Nanobody mutations against a Fulvivirgaceae integron-associated effector binding domain

The starting design was a 118-residue nanobody with no dependable modelled position on its target, an integron-associated effector binding protein domain-containing protein from Fulvivirgaceae (possibly a single domain of it). Nothing was measured in the lab: all structures and outcomes were computed predictions.

Target: MEKITVQTPIQLVAKQVKTFPAGIGETFDHLANVLPHSMSRAYYGISWMEGEDIIYYAAAQQQHSEEIDQFALEPWTIESGDYLSITVLNWRSKTDSIKDVFHDLMQDKRIDDTKPCVEWYVSDYKMLCMIKLRDQ

Starting nanobody: QVQLQESGGGLVQAGGSLRLSCAASGYTFSTLAMGWYRQAPGKEREFVAAIDTRGSTSYADSVKGRFTISRDNAKNTVYLQMNSLKPEDTAVYYCAARPPSRAFYLYWGQGTQVTVSS

Predicted starting complex, target first:
């Protein structure tokens, strides 16, 4: 586990995976197909619980303010601040284990349990599972 | 299954130029977004340039104005023209392809070495 600091808020354009847990790959495919410059963008997964349901958004870094309306996407902001993170290497072969990584993060008492689970796909090899730390 | 083969790497003096080529097979090339990445020793692989199926291009800040990506759909080939080369451009250069049915997953070539001497 590492502490990582998000220095400035990260603006995203996002689409809900309404069929979660099915449809995650298809929704990221949609973002990559409709957004310009899709290979140069950072991609994220954002999830949280609402009652018994898991809400999941596939997201990409926003490059222009008009993308929300232009592509019928939703805004999302990753807050600045400190996050607790676990790095997952070779994540494409380990997608089933990401739930277990977040389970481990959620056991640490320093996390803010009101904040979402953040998946940061740094590259096609490396990703970070992150949850924001409580303010001190 | 996309197969990618890079060529055109080599040794060049600072200020010089090289043109990299990447031939693609095993998929309809006109539907692939294509790109170039590079990896210097001891560093993570980093984005260099990309060209989508519509011909729109993007570049890493470190190469803007010096490198140009282009594609020739008739030859199933993507190119990287590298001008005004600097020693910090020394790396293995990888061709990358993204098919429309894959999210942000990329297919990779084997890489070609570019070495820029001072």
């Amino acid at each position: 586990m590492e502490k990582i600091t998000v220095q400035t808020p990260i603006q995203l354009v996002a689409k809900q995976v309404k069929t979660f847990p099915a449809g995650i790959g298809e929704t990221f495919d949609h973002l990559a197909n409709v957004l310009p410059h899709s290979m140069s963008r950072a991609y994220y997964g954002i999830s949280w619980m609402e009652g018994e349901d898991i809400i999941y958004y596939a997201a990409a870094q926003q490059q222009h303010s008009e993308e929300i309306d232009q592509f019928a996407l939703e805004p999302w902001t990753i807050e600045s601040g400190d996050y607790l993170s676990i790095t997952v290497l070779n994540w494409r072969s380990k997608t089933d284990s990401i739930k277990d990584v977040f389970h481990d993060l959620m056991q640490d008492k320093r996390i803010d349990d009101t904040k979402p689970c953040v998946e940061w796909y740094v590259s096609d090899y490396k990703m970070l599972c992150m949850i924001k730390l409580r303010d001190q | 299954q996309v197969q990618l083969q890079e060529s055109g790497g080599g040794l060049v003096q600072a200020g010089g130029s090289l043109r990299l080529s990447c031939a693609a097979s095993g998929y309809t090339f006109s539907t692939l977004a294509m790109g170039w990445y590079r990896q210097a020793p001891g560093k993570e692989r980093e984005f260099v340039a990309a060209i989508d199926t519509r011909g729109s291009t993007s570049y890493a800040d470190s190469v803007k104005g010096r490198f140009t990506i282009s594609r020739d759909n008739a030859k199933n080939t993507v190119y990287l023209q590298m001008n005004s080369l600097k020693p910090e451009d020394t790396a293995v250069y990888y061709c990358a392809a993204r098919p429309p049915s894959r999210a942000f997953y990329l297919y990779w070539g084997q890489g070609t070495q570019v070495t820029v001497s001072s």

Residues are numbered sequentially along each chain, without an antibody numbering scheme. Each round mutated the incumbent, the best design up to then, and was compared with it.

Round 1 made F104L in CDR3, and predicted target binding was enhanced. Where the Phe104 design had no settled position, Leu104 lay against the target's Phe28, Tyr43, Trp91 and Tyr121. This aromatic cluster offers a hydrophobic surface, which leucine probably fitted more easily than a rigid ring did. The mutant became the incumbent.

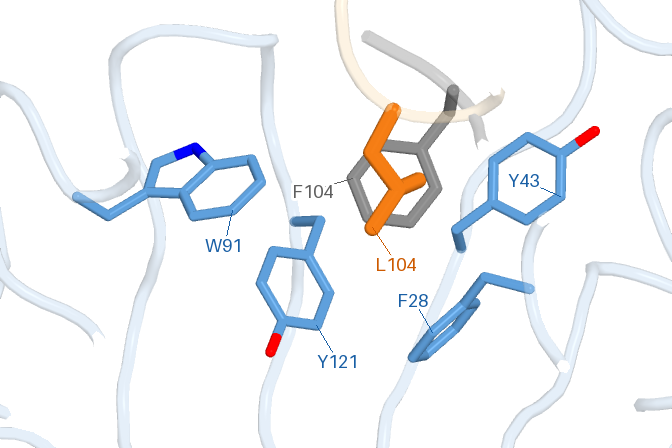
F104L with target Phe28, Tyr43, Trp91 and Tyr121, showing the old side chain in gray, the new one in orange and target residues in blue. Throughout, dashed lines are the polar contacts of just the one model drawn; only those that persist from model to model count as bonds in the text.

Carrying G35V in CDR1, the round 2 binder was severely impaired in predicted binding. Gly35 had only grazed target Met39, and with valine no reliable binding mode emerged. The absence of a side chain may have left room for that methionine. Glycine stayed.

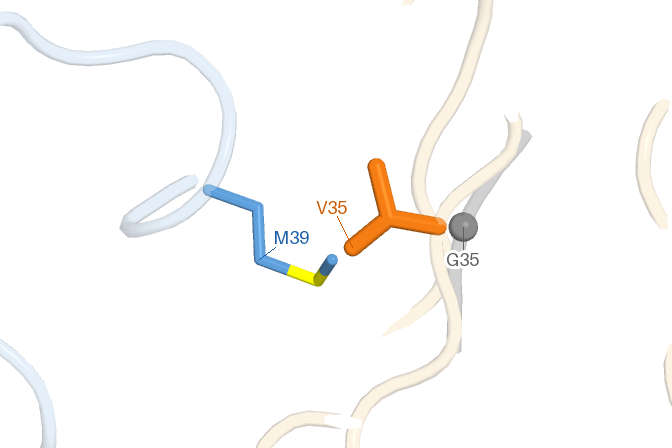
G35V laid onto the earlier design's pose, with target Met39.

In round 3, the CDR3 mutation Y105N left predicted affinity about the same. Tyr105 had rested on target Trp91 and Arg92, whereas asparagine touched Arg92 and hydrogen-bonded to it. The polar bond may have offset the lost aromatic contact. The incumbent was retained.

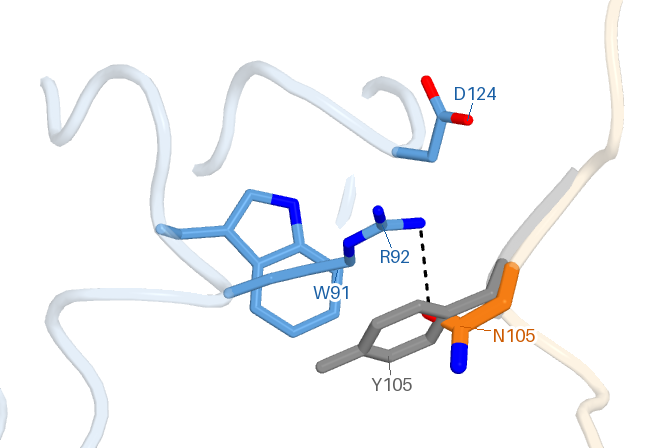
Y105N with target Trp91, Arg92 and Asp124.

For the round 4 variant, P100K with Y105I in CDR3, the interface was predicted to bind worse. Pro100 had made a backbone hydrogen bond to target Asn33, and Tyr105 had contacted Trp91 and Arg92. The variant could not be placed with confidence. Losing proline may have loosened the loop, but the two effects could not be separated, and both mutations were dropped.

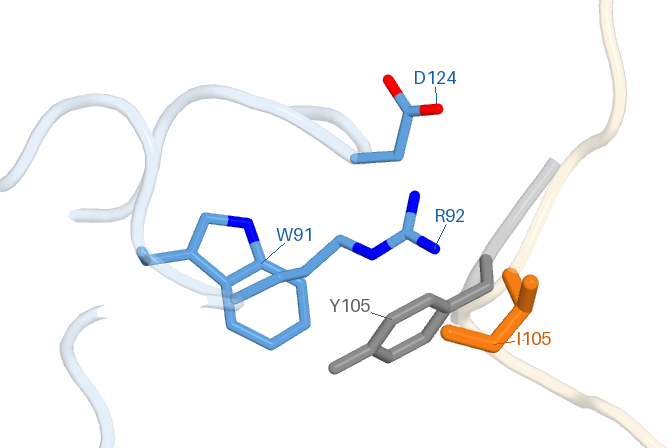
Y105I with target Trp91, Arg92 and Asp124.

Round 5 tested A103L in CDR3, and predicted binding was diminished. Ala103 had sat against Phe28 and Asp29 on a target helix, its backbone hydrogen-bonded to Asp29. Leucine left the pose uncertain, perhaps because so close an approach had no room for a larger side chain. Alanine stayed.

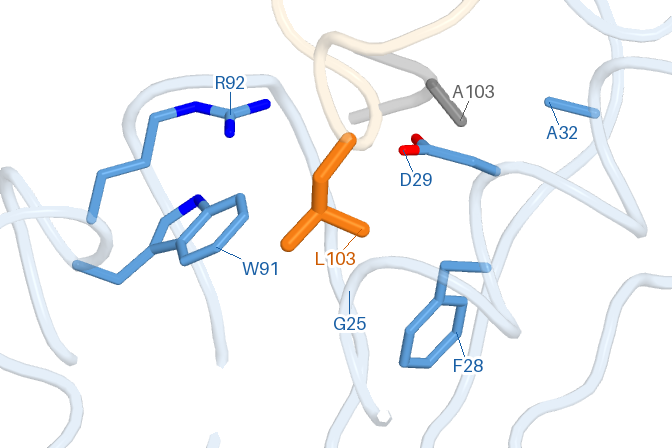
A103L with target Gly25, Phe28, Asp29, Ala32, Trp91 and Arg92.

With A33V in CDR1, the round 6 binder was essentially unchanged in predicted binding. Valine met target Met39 as alanine had. The binder's Tyr37 gained contact with that methionine while its Leu106 lost contact, apparently an even trade. The mutation was not kept.

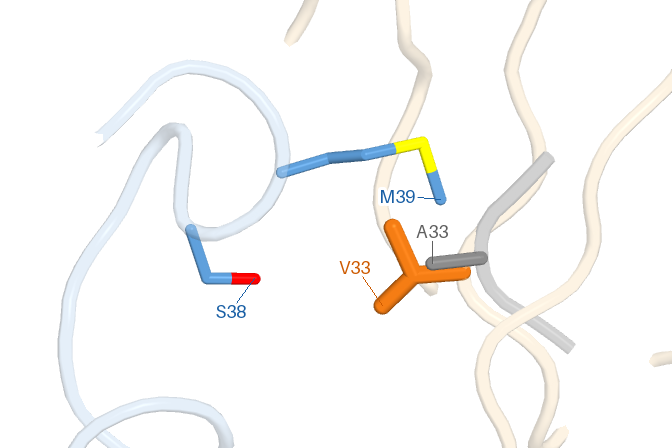
A33V with target Ser38 and Met39.

In round 7, L104V sharply compromised predicted affinity. Leucine's contacts with the four target aromatics gave way to an unresolved pose. Valine is also hydrophobic, but it is shorter and branches next to the backbone, so it probably could not reach into the cluster. Leucine stayed.

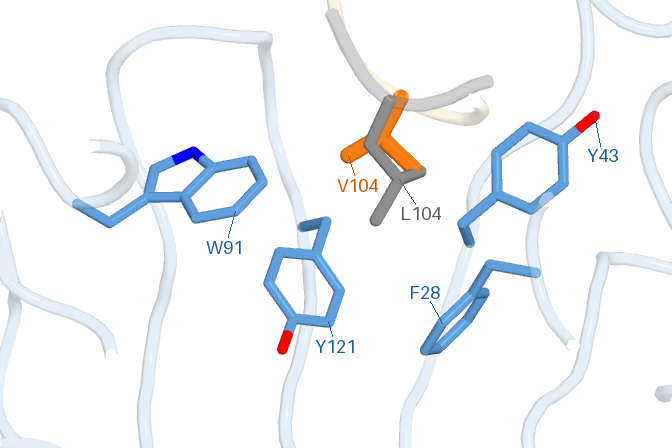
L104V with target Phe28, Tyr43, Trp91 and Tyr121.

For the A33F variant of round 8, the modelled interface bound better. Phenylalanine kept the contact with target Met39, and the binder's Arg102 gained a backbone hydrogen bond to Asp29. Three contacts disappeared: binder Glu44's salt bridge to Lys126, Leu106's contact with Met39 and Trp108's with Asp124. Aromatic rings pair well with methionine and may cover it more fully than alanine or valine, though the contacts alone did not explain the gain. A33F was carried forward.

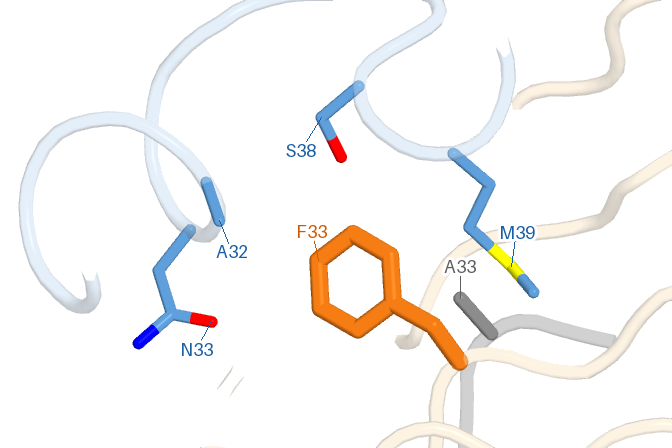
A33F with target Ala32, Asn33, Ser38 and Met39.

Round 9 combined G35T in CDR1 with P100L in CDR3, and predicted binding was greatly diminished. Gly35 had been at the edge of target Met39 and Pro100 had bonded to Asn33, but the double mutant found no clear position. Both sites had featured in earlier losses, so either could have been responsible. Neither mutation was kept.

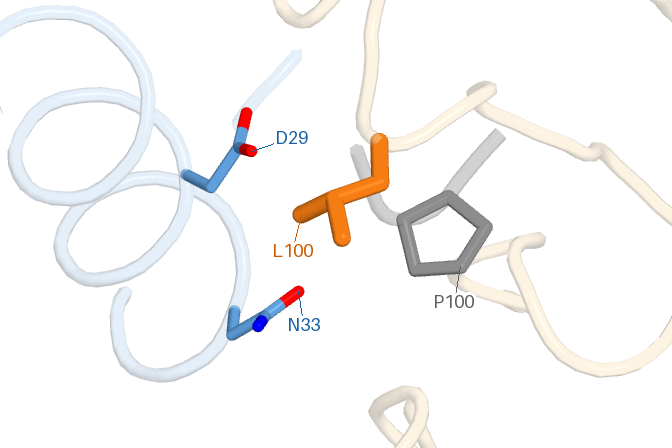
P100L with target Asp29 and Asn33.

Carrying Y105S and L106F in CDR3, the round 10 binder was improved in predicted binding. Ser105 kept tyrosine's contact with target Arg92 and added a hydrogen bond. Phe106 preserved leucine's backbone bond to Asp124 and also reached Met39. Elsewhere, binder Ala103 regained contact with Phe28, and Arg98 lost a hydrogen bond to Ser38. Extra hydrophobic cover for Met39 plausibly helped, although neither mutation was tested alone. Both entered the incumbent.

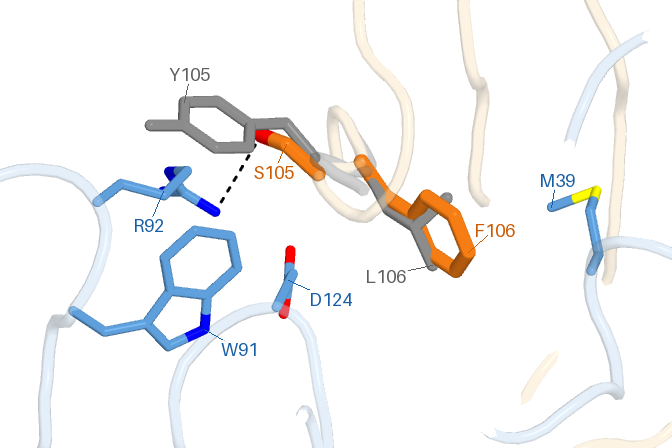
L106F and Y105S with target Met39, Trp91, Arg92 and Asp124.

In round 11, the CDR1 mutation T31K spared predicted affinity. Neither threonine nor lysine made lasting contact with the target, so the added charge presumably had nothing to act on. The incumbent stood.

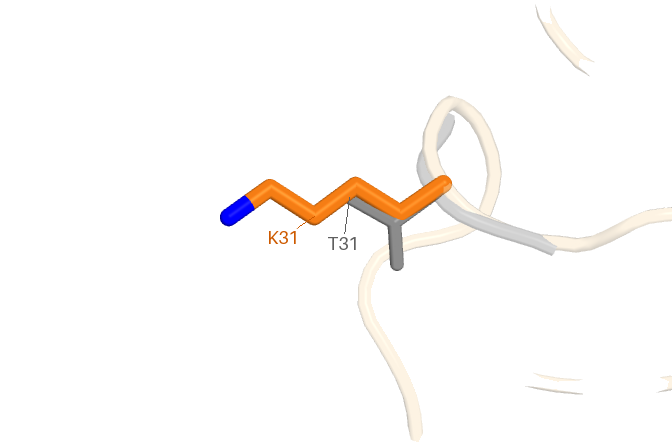
T31K, with no target residue near enough to be drawn.

For the L104I variant of round 12, the interface was predicted to bind worse. Isoleucine still met target Tyr43, Trp91 and Tyr121 but lost Phe28. Since the two residues are isomers, the cluster appeared to select for shape as well as hydrophobicity. Leucine was retained.

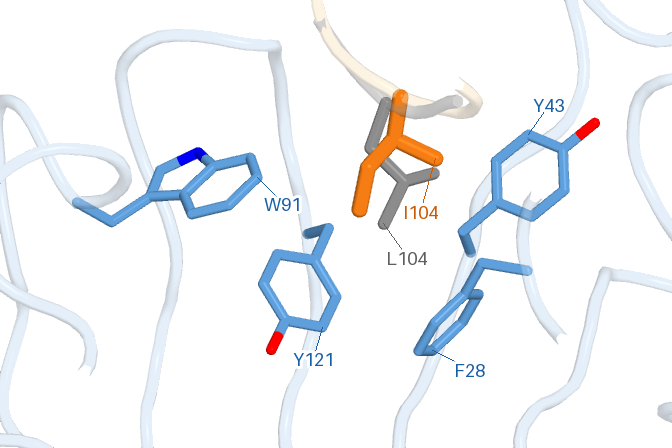
L104I with target Phe28, Tyr43, Trp91 and Tyr121.

Round 13 introduced S58N in CDR2, and predicted binding was enhanced. Serine had leaned on His37 in a target loop. Asparagine did so too and added a hydrogen bond to target Ser40, its longer amide side chain probably spanning a gap that serine could not. The mutation was adopted.

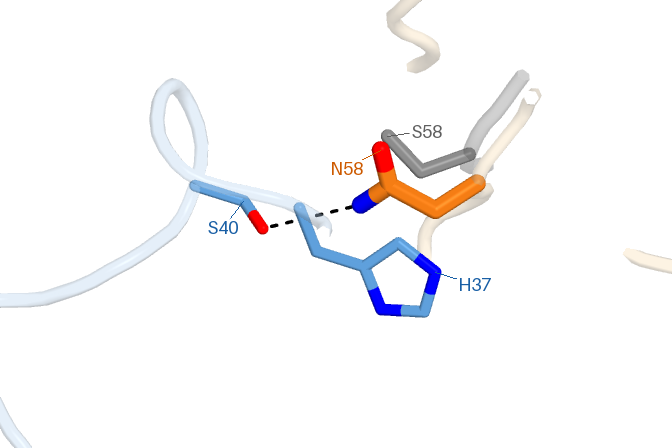
S58N with target His37 and Ser40.

With R102Q and S105Y in CDR3, the round 14 binder was about unchanged in predicted binding. Arg102 had been near the like-charged target Arg92; neutral glutamine removed that pairing and made a backbone hydrogen bond to Asp29. Tyr105 added Trp91 to serine's contact with Arg92. Binder Arg98 gained a bond to Ser38 and contact with Met39, while Ala103 lost Phe28. These seemingly favorable changes brought no net benefit, for reasons the contacts left unclear, and the pair was set aside.

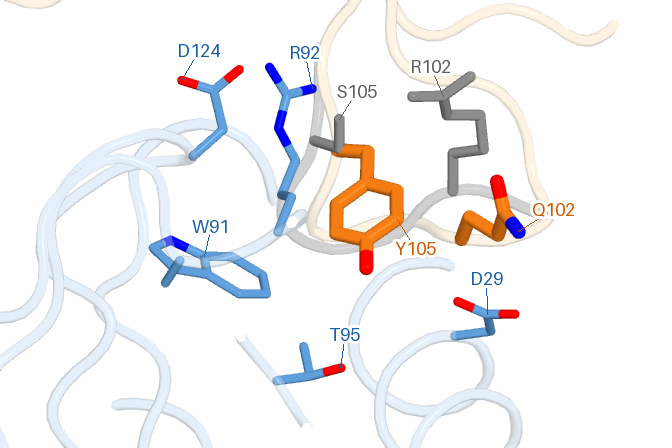
S105Y and R102Q with target Asp29, Trp91, Arg92, Thr95 and Asp124.

In round 15, the CDR3 mutations A96L and L104Y heavily compromised predicted affinity. Ala96 had brushed target Met39 and Leu104 had occupied the aromatic cluster, but the variant had no trustworthy placement. Tyrosine may have fitted poorly, as phenylalanine seemed to, or Leu96 may have crowded Met39. Both were discarded.

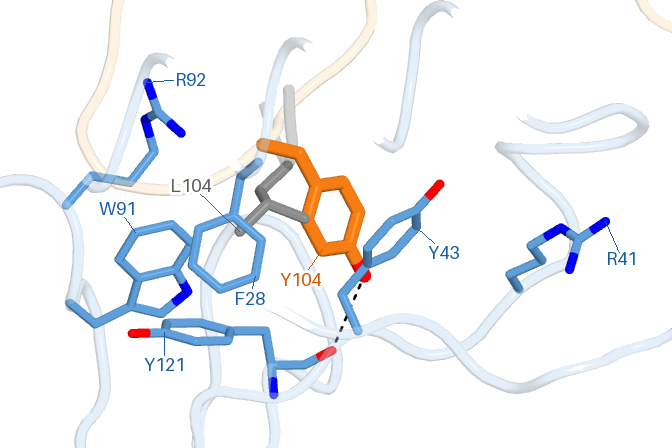
L104Y with target Phe28, Arg41, Tyr43, Trp91, Arg92 and Tyr121.

For the round 16 variant, T57H in CDR2 with S105R in CDR3, the modelled interface bound better. Position 57 barely reached target His37 before or after, and Arg105 lay against Arg92 as serine had. Binder Phe33 gained contact with Asn33, while Arg102 moved clear of Arg92 and formed a backbone bond to Asp29. Ala103 traded packing on Phe28 and Asp29 for Gly25. The benefit may have come from this resettling, with neither mutation isolated as its cause. Both were kept.

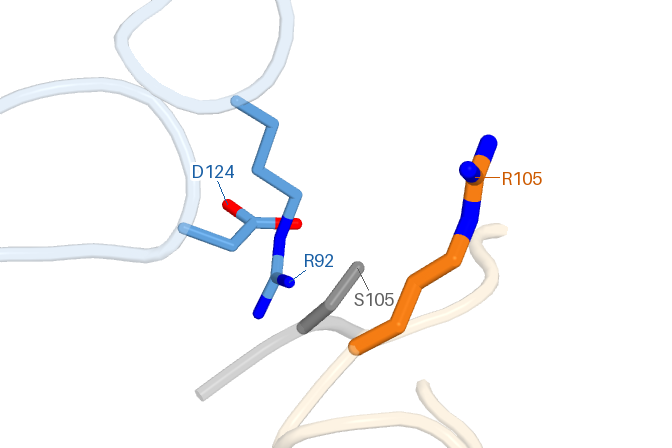
S105R with target Arg92 and Asp124.

Round 17 paired S101D with F106M in CDR3, and predicted binding was enhanced. Position 101 remained marginal to target Asp29. Phe106 had contacted Met39, whereas Met106 contacted both Met39 and Asp124 and made a backbone hydrogen bond to the latter. Binder Arg98 lost a bond to Asn33. Flexible methionine may have followed the surface better than a ring, though Asp101 could also have contributed. The double mutant became the incumbent.

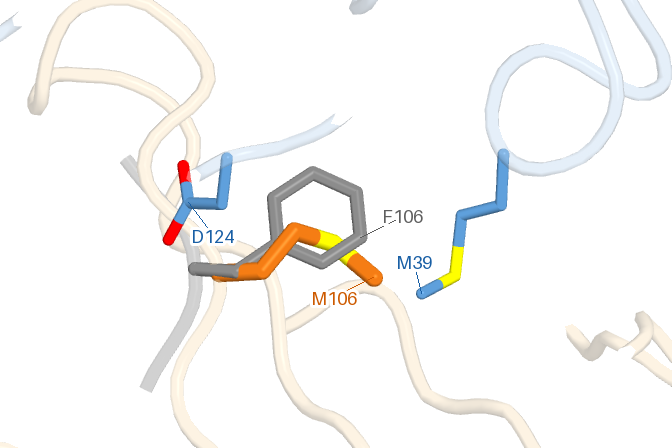
F106M with target Met39 and Asp124.

That design was the best overall. It carried A33F, T57H, S58N, S101D, F104L, Y105R and L106M, had a confidently modelled interface, and was predicted to bind far better than the start.

Final nanobody: QVQLQESGGGLVQAGGSLRLSCAASGYTFSTLFMGWYRQAPGKEREFVAAIDTRGSHNYADSVKGRFTISRDNAKNTVYLQMNSLKPEDTAVYYCAARPPDRALRMYWGQGTQVTVSS

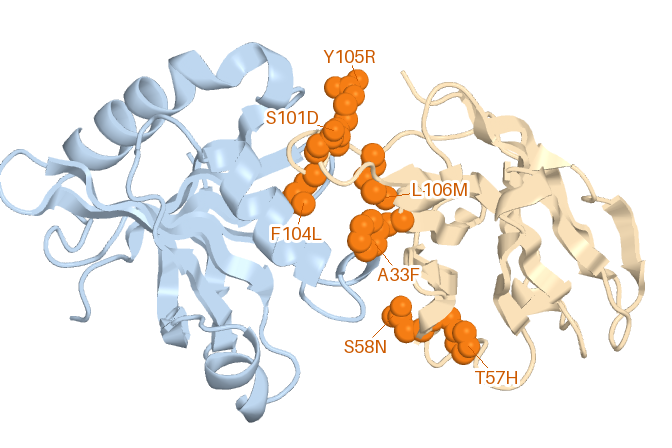
The final complex, with the target in pale blue, the binder in pale orange and side chains that differ from the start as orange spheres.

The predictions favored a binder with leucine at position 104, which in the final model lay against target Phe28 and Tyr43. Phenylalanine, valine and isoleucine all fared worse there, as did a double mutant containing tyrosine. Around it, the binder's backbone at 102 to 104 hydrogen-bonded to target Asp29, and at 103 and 104 to Arg92. This close approach appeared to suit a small residue at 103 and the retention of Pro100, although that proline was only ever replaced alongside another mutation.

Target Met39 formed a second hydrophobic focus, where the predictions favored binder Phe33 and a design with Met106, accompanied by Ala50. Framework Tyr37 bonded to the methionine's backbone, and Phe47 rested on target Ser40. Polar contacts came from binder Asn58 to Ser40, and from Arg98 to Ser38 and the backbone of Ala32. Position 105 accepted varied side chains, even arginine beside the like-charged Arg92, and position 31 offered no evident gain. The changes the predictions most discouraged were reshaping Leu104, enlarging Ala103 and putting a branched side chain in place of Gly35.